# Fitting a helical minibinder to a bacterial DUF4389 protein

How does a small protein grip a surface that offers few polar handles? The site on this bacterial DUF4389 domain-containing protein is largely a helical stretch of aliphatic and aromatic side chains, bordered by a loop. A binder must match its shape and accommodate the polar groups scattered along it. All structures and changes in binding described here are computed, and none has been measured.

Target: MDGPDNTRDGFKASRSQIGIRLLYTLFYLLVFELLKTTVQLCTLFQYGHLLIVRGANDPVRNFSNRVIAYAYQVMRFITLNGNERPFPFTDLPPELEPPAARVHFD

Starting binder: SAFAKAVAKHFTTQILDIAKFGIGQDKIELEFLQENIDALEASGEDPEYLEENKKLKERVKKVKAFLEEVEKHAKEILAILN

Here is the predicted structure of the unmutated complex.
């Protein structure tokens, strides 16, 4: 699925191939900063919601669960543990796990 | 509120920076891909690799167009927030 000039582990990583992978890594580092901000805002919203309504907001739980899956894929790419370029070069990934059925406060 | 506006500006600026960087990066990659395609067509070597380069070129062009739309909308949002 990767293109001919995508970075691959192995025998023939040229400086040009490494440079191209570096450019994508810099791009995804910027995306990761956005994902961090998104998670922070979701977290602040949820704890505000919990304190006022005494219940979690399920749409935000579902959204943040998908953000987690995309962030995981991005982190794997930028750390050289995944080779497939995440969104927008591929489709957004499926959730890693379903949201917990309910939230516990023991 | 002033706080909500500041958060929105920060979030939108992050998006704009991503779009601008990605557009520039895509321009660079498209130049490399065209050089590869031209060389492969001239040599006649490896038609599968040539086809892979052409497919990647088209995908990068689509991503660049997407990021150009993102840039446009981010700029419009920032104009409203200022």
């Amino acid at each position: 699925m990767d293109g001919p000039d995508n970075t691959r582990d192995g025998f023939k990583a040229s400086r040009s191939q490494i440079g191209i992978r570096l450019l994508y890594t810099l791009f995804y580092l910027l995306v990761f900063e956005l994902l961090k901000t998104t998670v922070q805002l979701c977290t602040l919203f949820q704890y505000g919601h919990l304190l006022i309504v005494r219940g979690a907001n399920d749409p935000v739980r579902n959204f943040s669960n998908r953000v987690i899956a995309y962030a995981y894929q991005v982190m794997r790419f930028i750390t050289l543990n995944g080779n497939e370029r995440p969104f927008p070069f591929t489709d957004l990934p499926p959730e890693l796990e379903p949201p917990a059925a309910r939230v516990h406060f023991d | 509120s002033a706080f909500a506006k500041a958060v929105a500006k920060h979030f939108t600026t992050q998006i704009l920076d991503i779009a601008k960087f990605g557009i520039g990066q895509d321009k660079i990659e498209l130049e490399f891909l065209q050089e590869n395609i031209d060389a492969l067509e001239a040599s006649g070597e490896d038609p599968e690799y040539l086809e892979e380069n052409k497919k990647l070129k088209e995908r990068v062009k689509k991503v660049k167009a997407f990021l150009e739309e993102v840039e446009k909308h981010a700029k419009e949002i920032l104009a409203i927030l200022n």

The 82-residue binder lays its first helix along the target from L41 to L23, while its second helix meets the target loop at P88 and F89. Each mutant is compared with the parent, the best design up to that point. Edits always refer to the binder.

## D26N and F66I

With D26N and F66I, predicted binding is improved. Binder position 26 loses its charge and still only grazes target Y24 and F89, while I66 gives up the phenylalanine's packing against target F87 and P88. The contacts do not explain the gain, and neither edit can be credited alone. Both enter the parent.

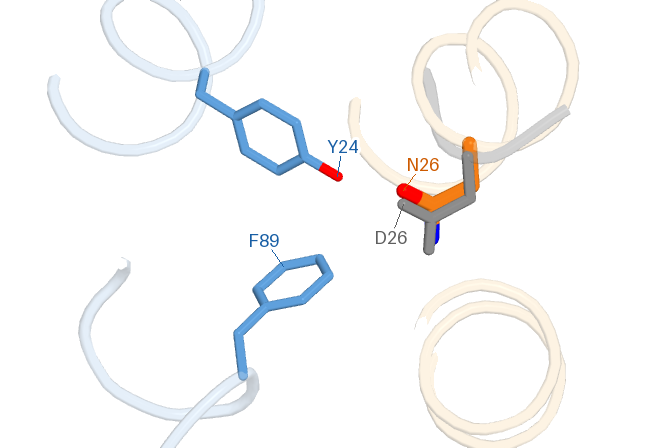
D26N beside target Y24 and F89, with the old side chain gray, the new one orange and target residues blue. Dashes in these pictures mark polar contacts in a single prediction; the text follows the consensus of the predictions, so the two can differ.

## V7I and I18V

The pair V7I and I18V is predicted to weaken binding, and the parent stands. Binder I7 meets target L41 as valine did. V18 retains target F27, L30 and V31 but no longer reaches L34, a plausible cost of the shorter side chain. A salt bridge appears between binder D46 and target R8 without offsetting the loss.

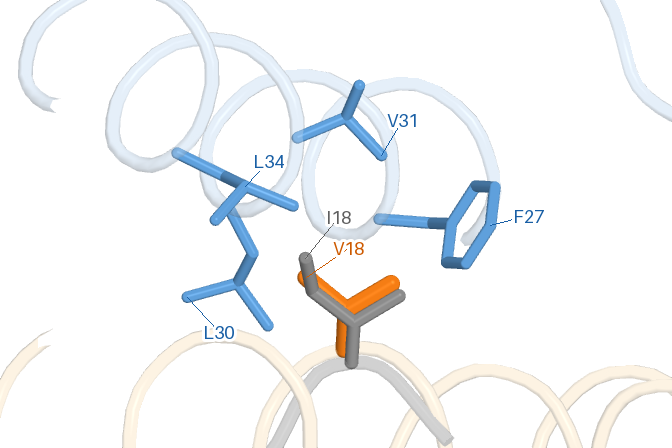
I18V with target F27, L30, V31 and L34.

## N36D and R59K

N36D with R59K is favored by the calculation, and both are carried forward. Neither binder N36 nor D36 makes a lasting target contact. Whereas R59 only brushed target F89, K59 packs against it and hydrogen-bonds to its backbone. Lysine's flexible chain and terminal amine may suit this loop, although the edits are not separated and the binder D46 bridge to target R8 also appears.

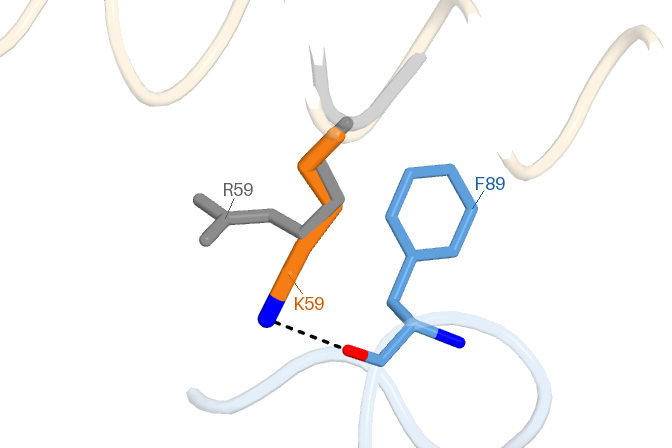
R59K next to target F89.

## G22M

G22M is predicted to be strongly deleterious and is discarded. Binder G22 lies just within reach of target F27, and with methionine no reliable binding pose emerges. The absence of a side chain probably lets the helices approach closely.

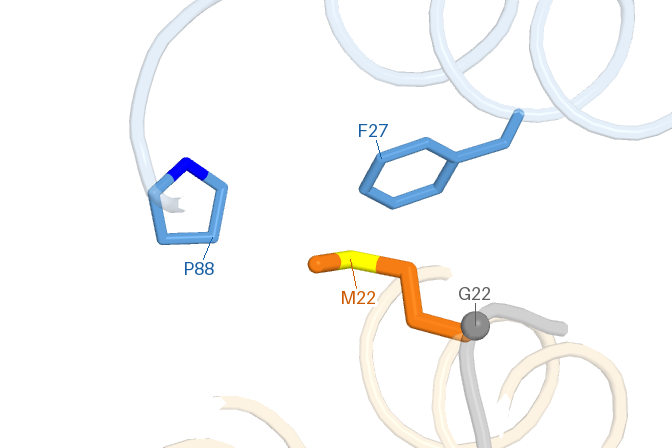
G22M near target F27 and P88.

## I15Y and D46E

Under I15Y and D46E, the modelled interface deteriorates sharply, so neither is kept. Binder Y15 still rests on target L34, E46 loses the bridge to target R8, and binder F11 gains target T37. Tyrosine may be too bulky here, but this mutant cannot apportion the blame.

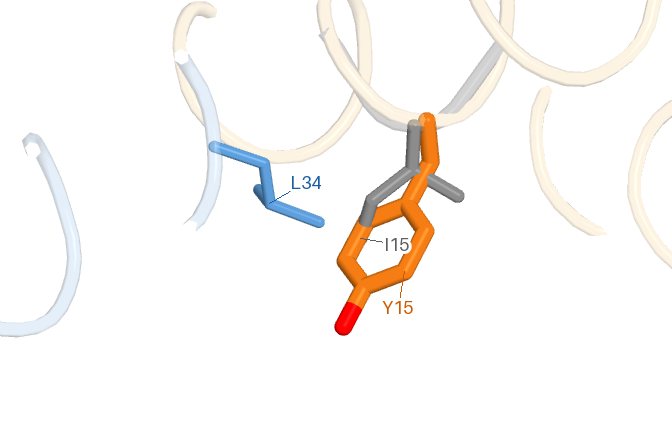
I15Y against target L34.

## I18L and K59R

Combining I18L and K59R greatly reduces predicted binding, and the parent is retained. Binder L18 misses target L34, while R59 forfeits the packing and hydrogen bond at target F89. Binder F11 gains target T37, but binder Q14 loses its bond to the target E33 backbone and the D46 bridge disappears. Both edits preserve chemical class, suggesting that shape matters at one or both positions.

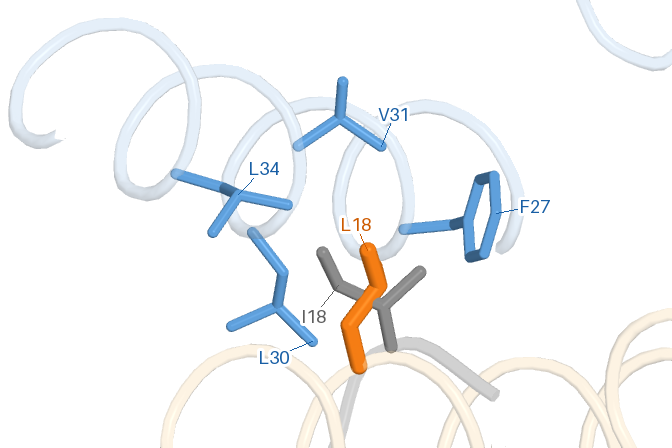
I18L with target F27, L30, V31 and L34.

## E29T

The calculation strongly disfavors E29T, which is dropped. In the parent, binder E29 packs against target I20 and Y24, hydrogen-bonds to Y24 and forms a salt bridge with target R85. The mutant has no dependable pose, presumably because threonine lacks the reach and charge to serve these partners.

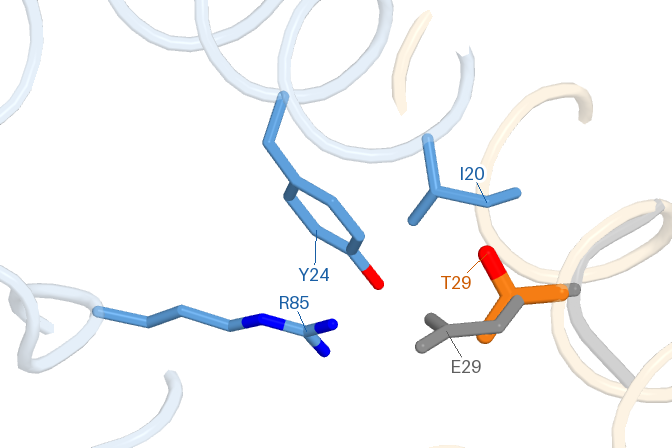
E29T, overlaid on the parent's pose, with target I20, Y24 and R85.

## F11L and K59I

F11L together with K59I is predicted to weaken binding severely, and both are set aside. No convincing complex is obtained. Leucine removes the binder ring that lay on target L34, and isoleucine has no side-chain donor for the target F89 backbone. Either loss could be responsible.

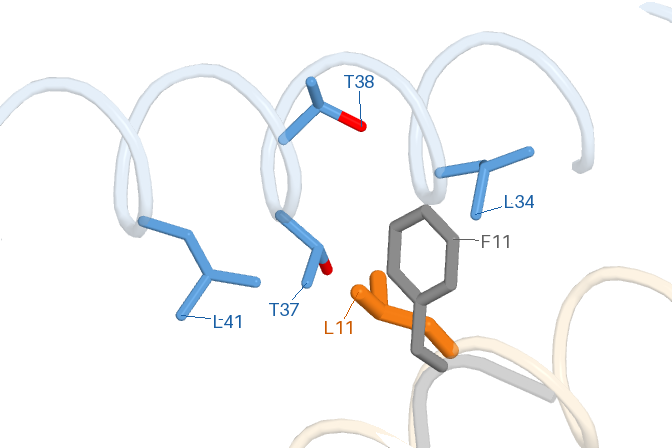
F11L, overlaid on the parent's pose, with target L34, T37, T38 and L41.

## D46P

With D46P, predicted binding is essentially unchanged, and the parent keeps aspartate. Proline in this binder loop abolishes the salt bridge to target R8. That pairing apparently contributes little, as is common for charges exposed to water.

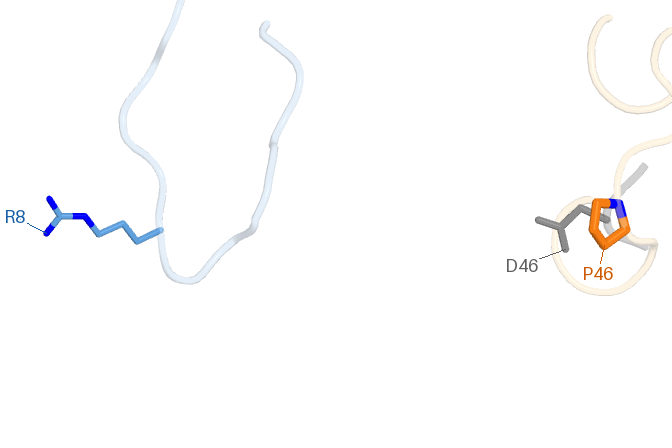
D46P near target R8.

## I18W

I18W markedly reduces predicted binding and is not adopted. Binder W18 touches the same target residues as isoleucine: F27, L30, V31 and L34. However, binder Q14 loses its bond to the target E33 backbone, and binder F11 picks up target T37. The large indole seems to disturb how the helix is seated.

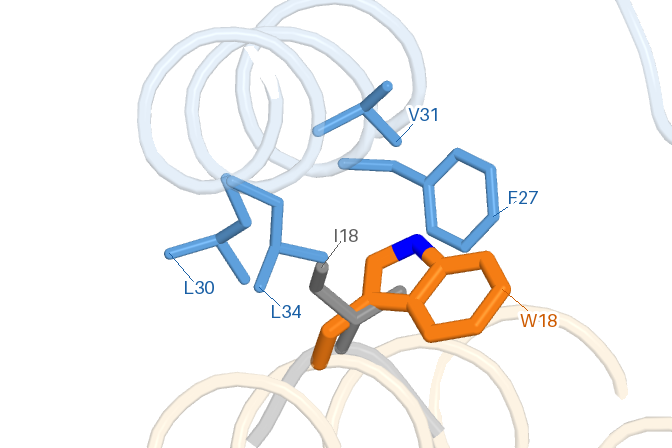
I18W with target F27, L30, V31 and L34.

## I18W and L67F

Pairing I18W with L67F is also heavily disfavored by the calculation, leaving the parent in place. Binder L67 made only glancing contact with target F27, and the double mutant yields no trustworthy pose. The second ring offers no rescue and may add crowding.

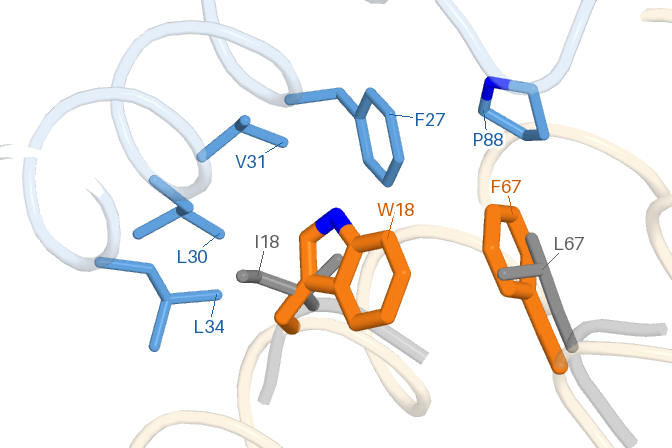
I18W and L67F with target F27, L30, V31, L34 and P88.

## F11G and I18R

F11G with I18R is predicted to be highly deleterious, and neither is retained. The binder cannot be placed with confidence. Glycine removes packing on target L34 and tends to destabilize helices, while arginine brings a charge to the nonpolar patch around target L30 and V31. Their separate effects are unresolved.

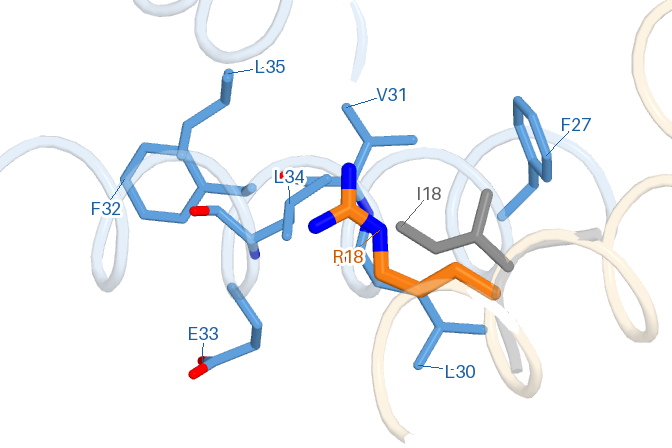
I18R, overlaid on the parent's pose, with target F27 and L30 through L35.

## Q25V

With Q25V, the modelled interface improves, and valine joins the parent. Binder V25 keeps the packing on target L23 and Y24 but gives up glutamine's hydrogen bond to the Y24 backbone. The binder D46 bridge also lapses. A compact nonpolar group probably suits these neighbors better than an amide, which must shed water to bind.

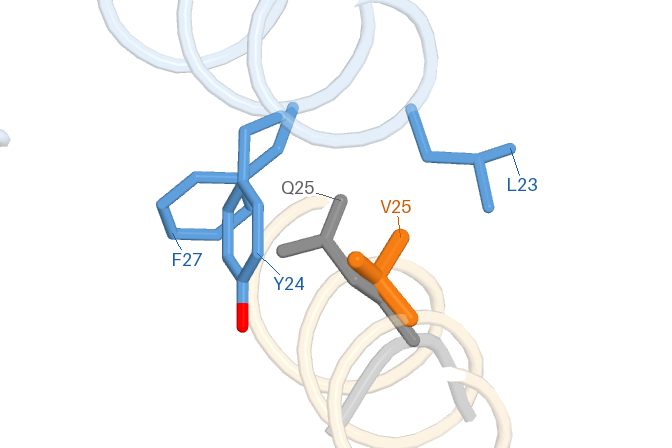
Q25V with target L23, Y24 and F27.

## F11Y and E29A

Predicted binding falls steeply with F11Y and E29A, so the parent stays. Binder Y11 extends from target L34 to T37, T38 and L41, hydrogen-bonding to T38. Meanwhile binder V7 loses target L41, and binder Q14 loses its bonds to target E33 and T37. Binder A29 keeps only packing on target Y24. The missing carboxylate is a likely cause, consistent with E29T, though tyrosine may also displace its neighbors.

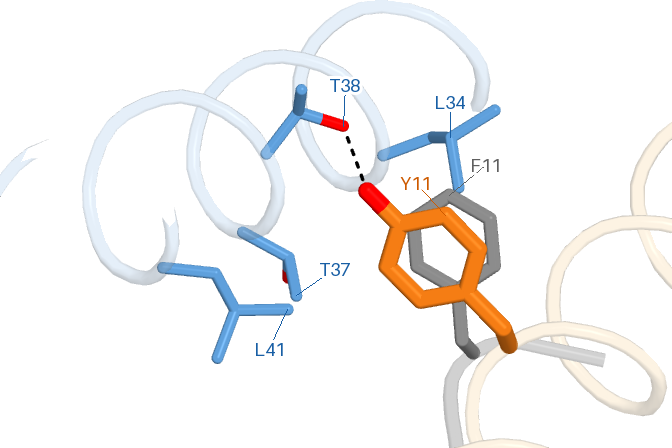
F11Y with target L34, T37, T38 and L41.

## N26Y and K59W

N26Y and K59W together are strongly disfavored by the calculation and go no further. In the parent, binder N26 now hydrogen-bonds to target Y24, and Y26 trades this for packing on target Y24 and F89. Binder W59 preserves lysine's contacts, but binder E29 loses target I20 and binder V63 loses target F89. Two large rings may overfill this corner.

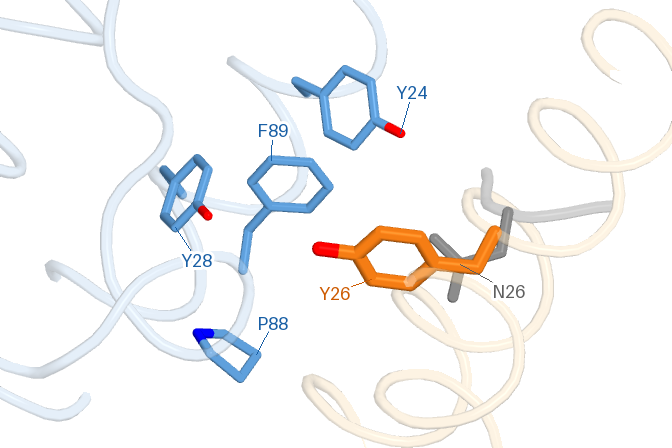
N26Y with target Y24, Y28, P88 and F89.

## D46E

On its own, D46E is predicted to be neutral and is not taken up. Binder E46 forms a bridge to target R8 that this parent lacks, to no evident benefit. This points to I15Y as the likelier culprit in the earlier pair, although the parent differed.

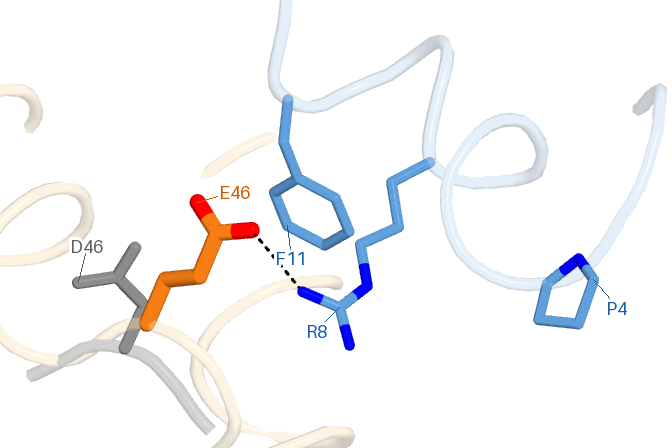
D46E with target P4, R8 and F11.

## What this target wants from a binder

The best design carries Q25V, D26N, N36D, R59K and F66I. Its modelled interface is confident, and its predicted binding is far better than that of the start.

Final binder: SAFAKAVAKHFTTQILDIAKFGIGVNKIELEFLQEDIDALEASGEDPEYLEENKKLKEKVKKVKAILEEVEKHAKEILAILN

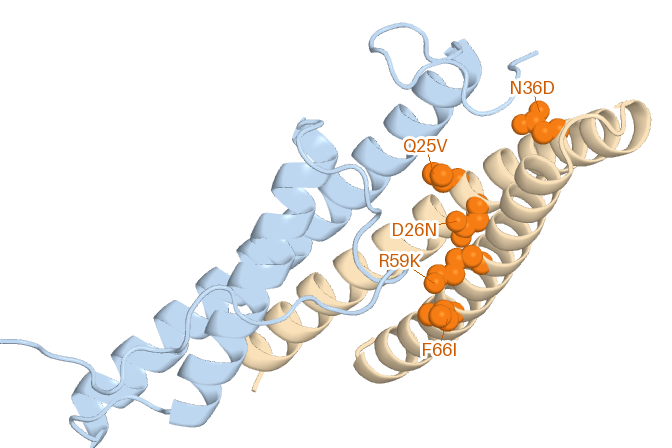
The final complex, with the target pale blue, the binder pale orange and changed side chains as orange spheres.

The predictions favor a closely fitted nonpolar face on the binder's first helix. Binder V7 covers target L41, F11 and I15 meet target L34, and I18 and F21 share the patch around target F27 and L30. Binder V25 and I28 lie on target L23, and F32 on target I20. Isoleucine is preferred at binder position 18, glycine at 22 and valine over glutamine at 25.

The favored polar groups have specific partners. Binder E29 supplies a long acidic side chain for target Y24 and R85, Q14 bonds to target E33 and T37, and N26 to target Y24. On the second helix, binder K59 and V63 hold target F89, although the case for lysine rests on paired edits.

The calculations argue against added bulk at binder positions 18 and 22, probably also at 15, and against removing the carboxylate at 29. A salt bridge from binder position 46 makes little predicted difference, and extra contacts offer no assured gain when they come at the expense of established ones.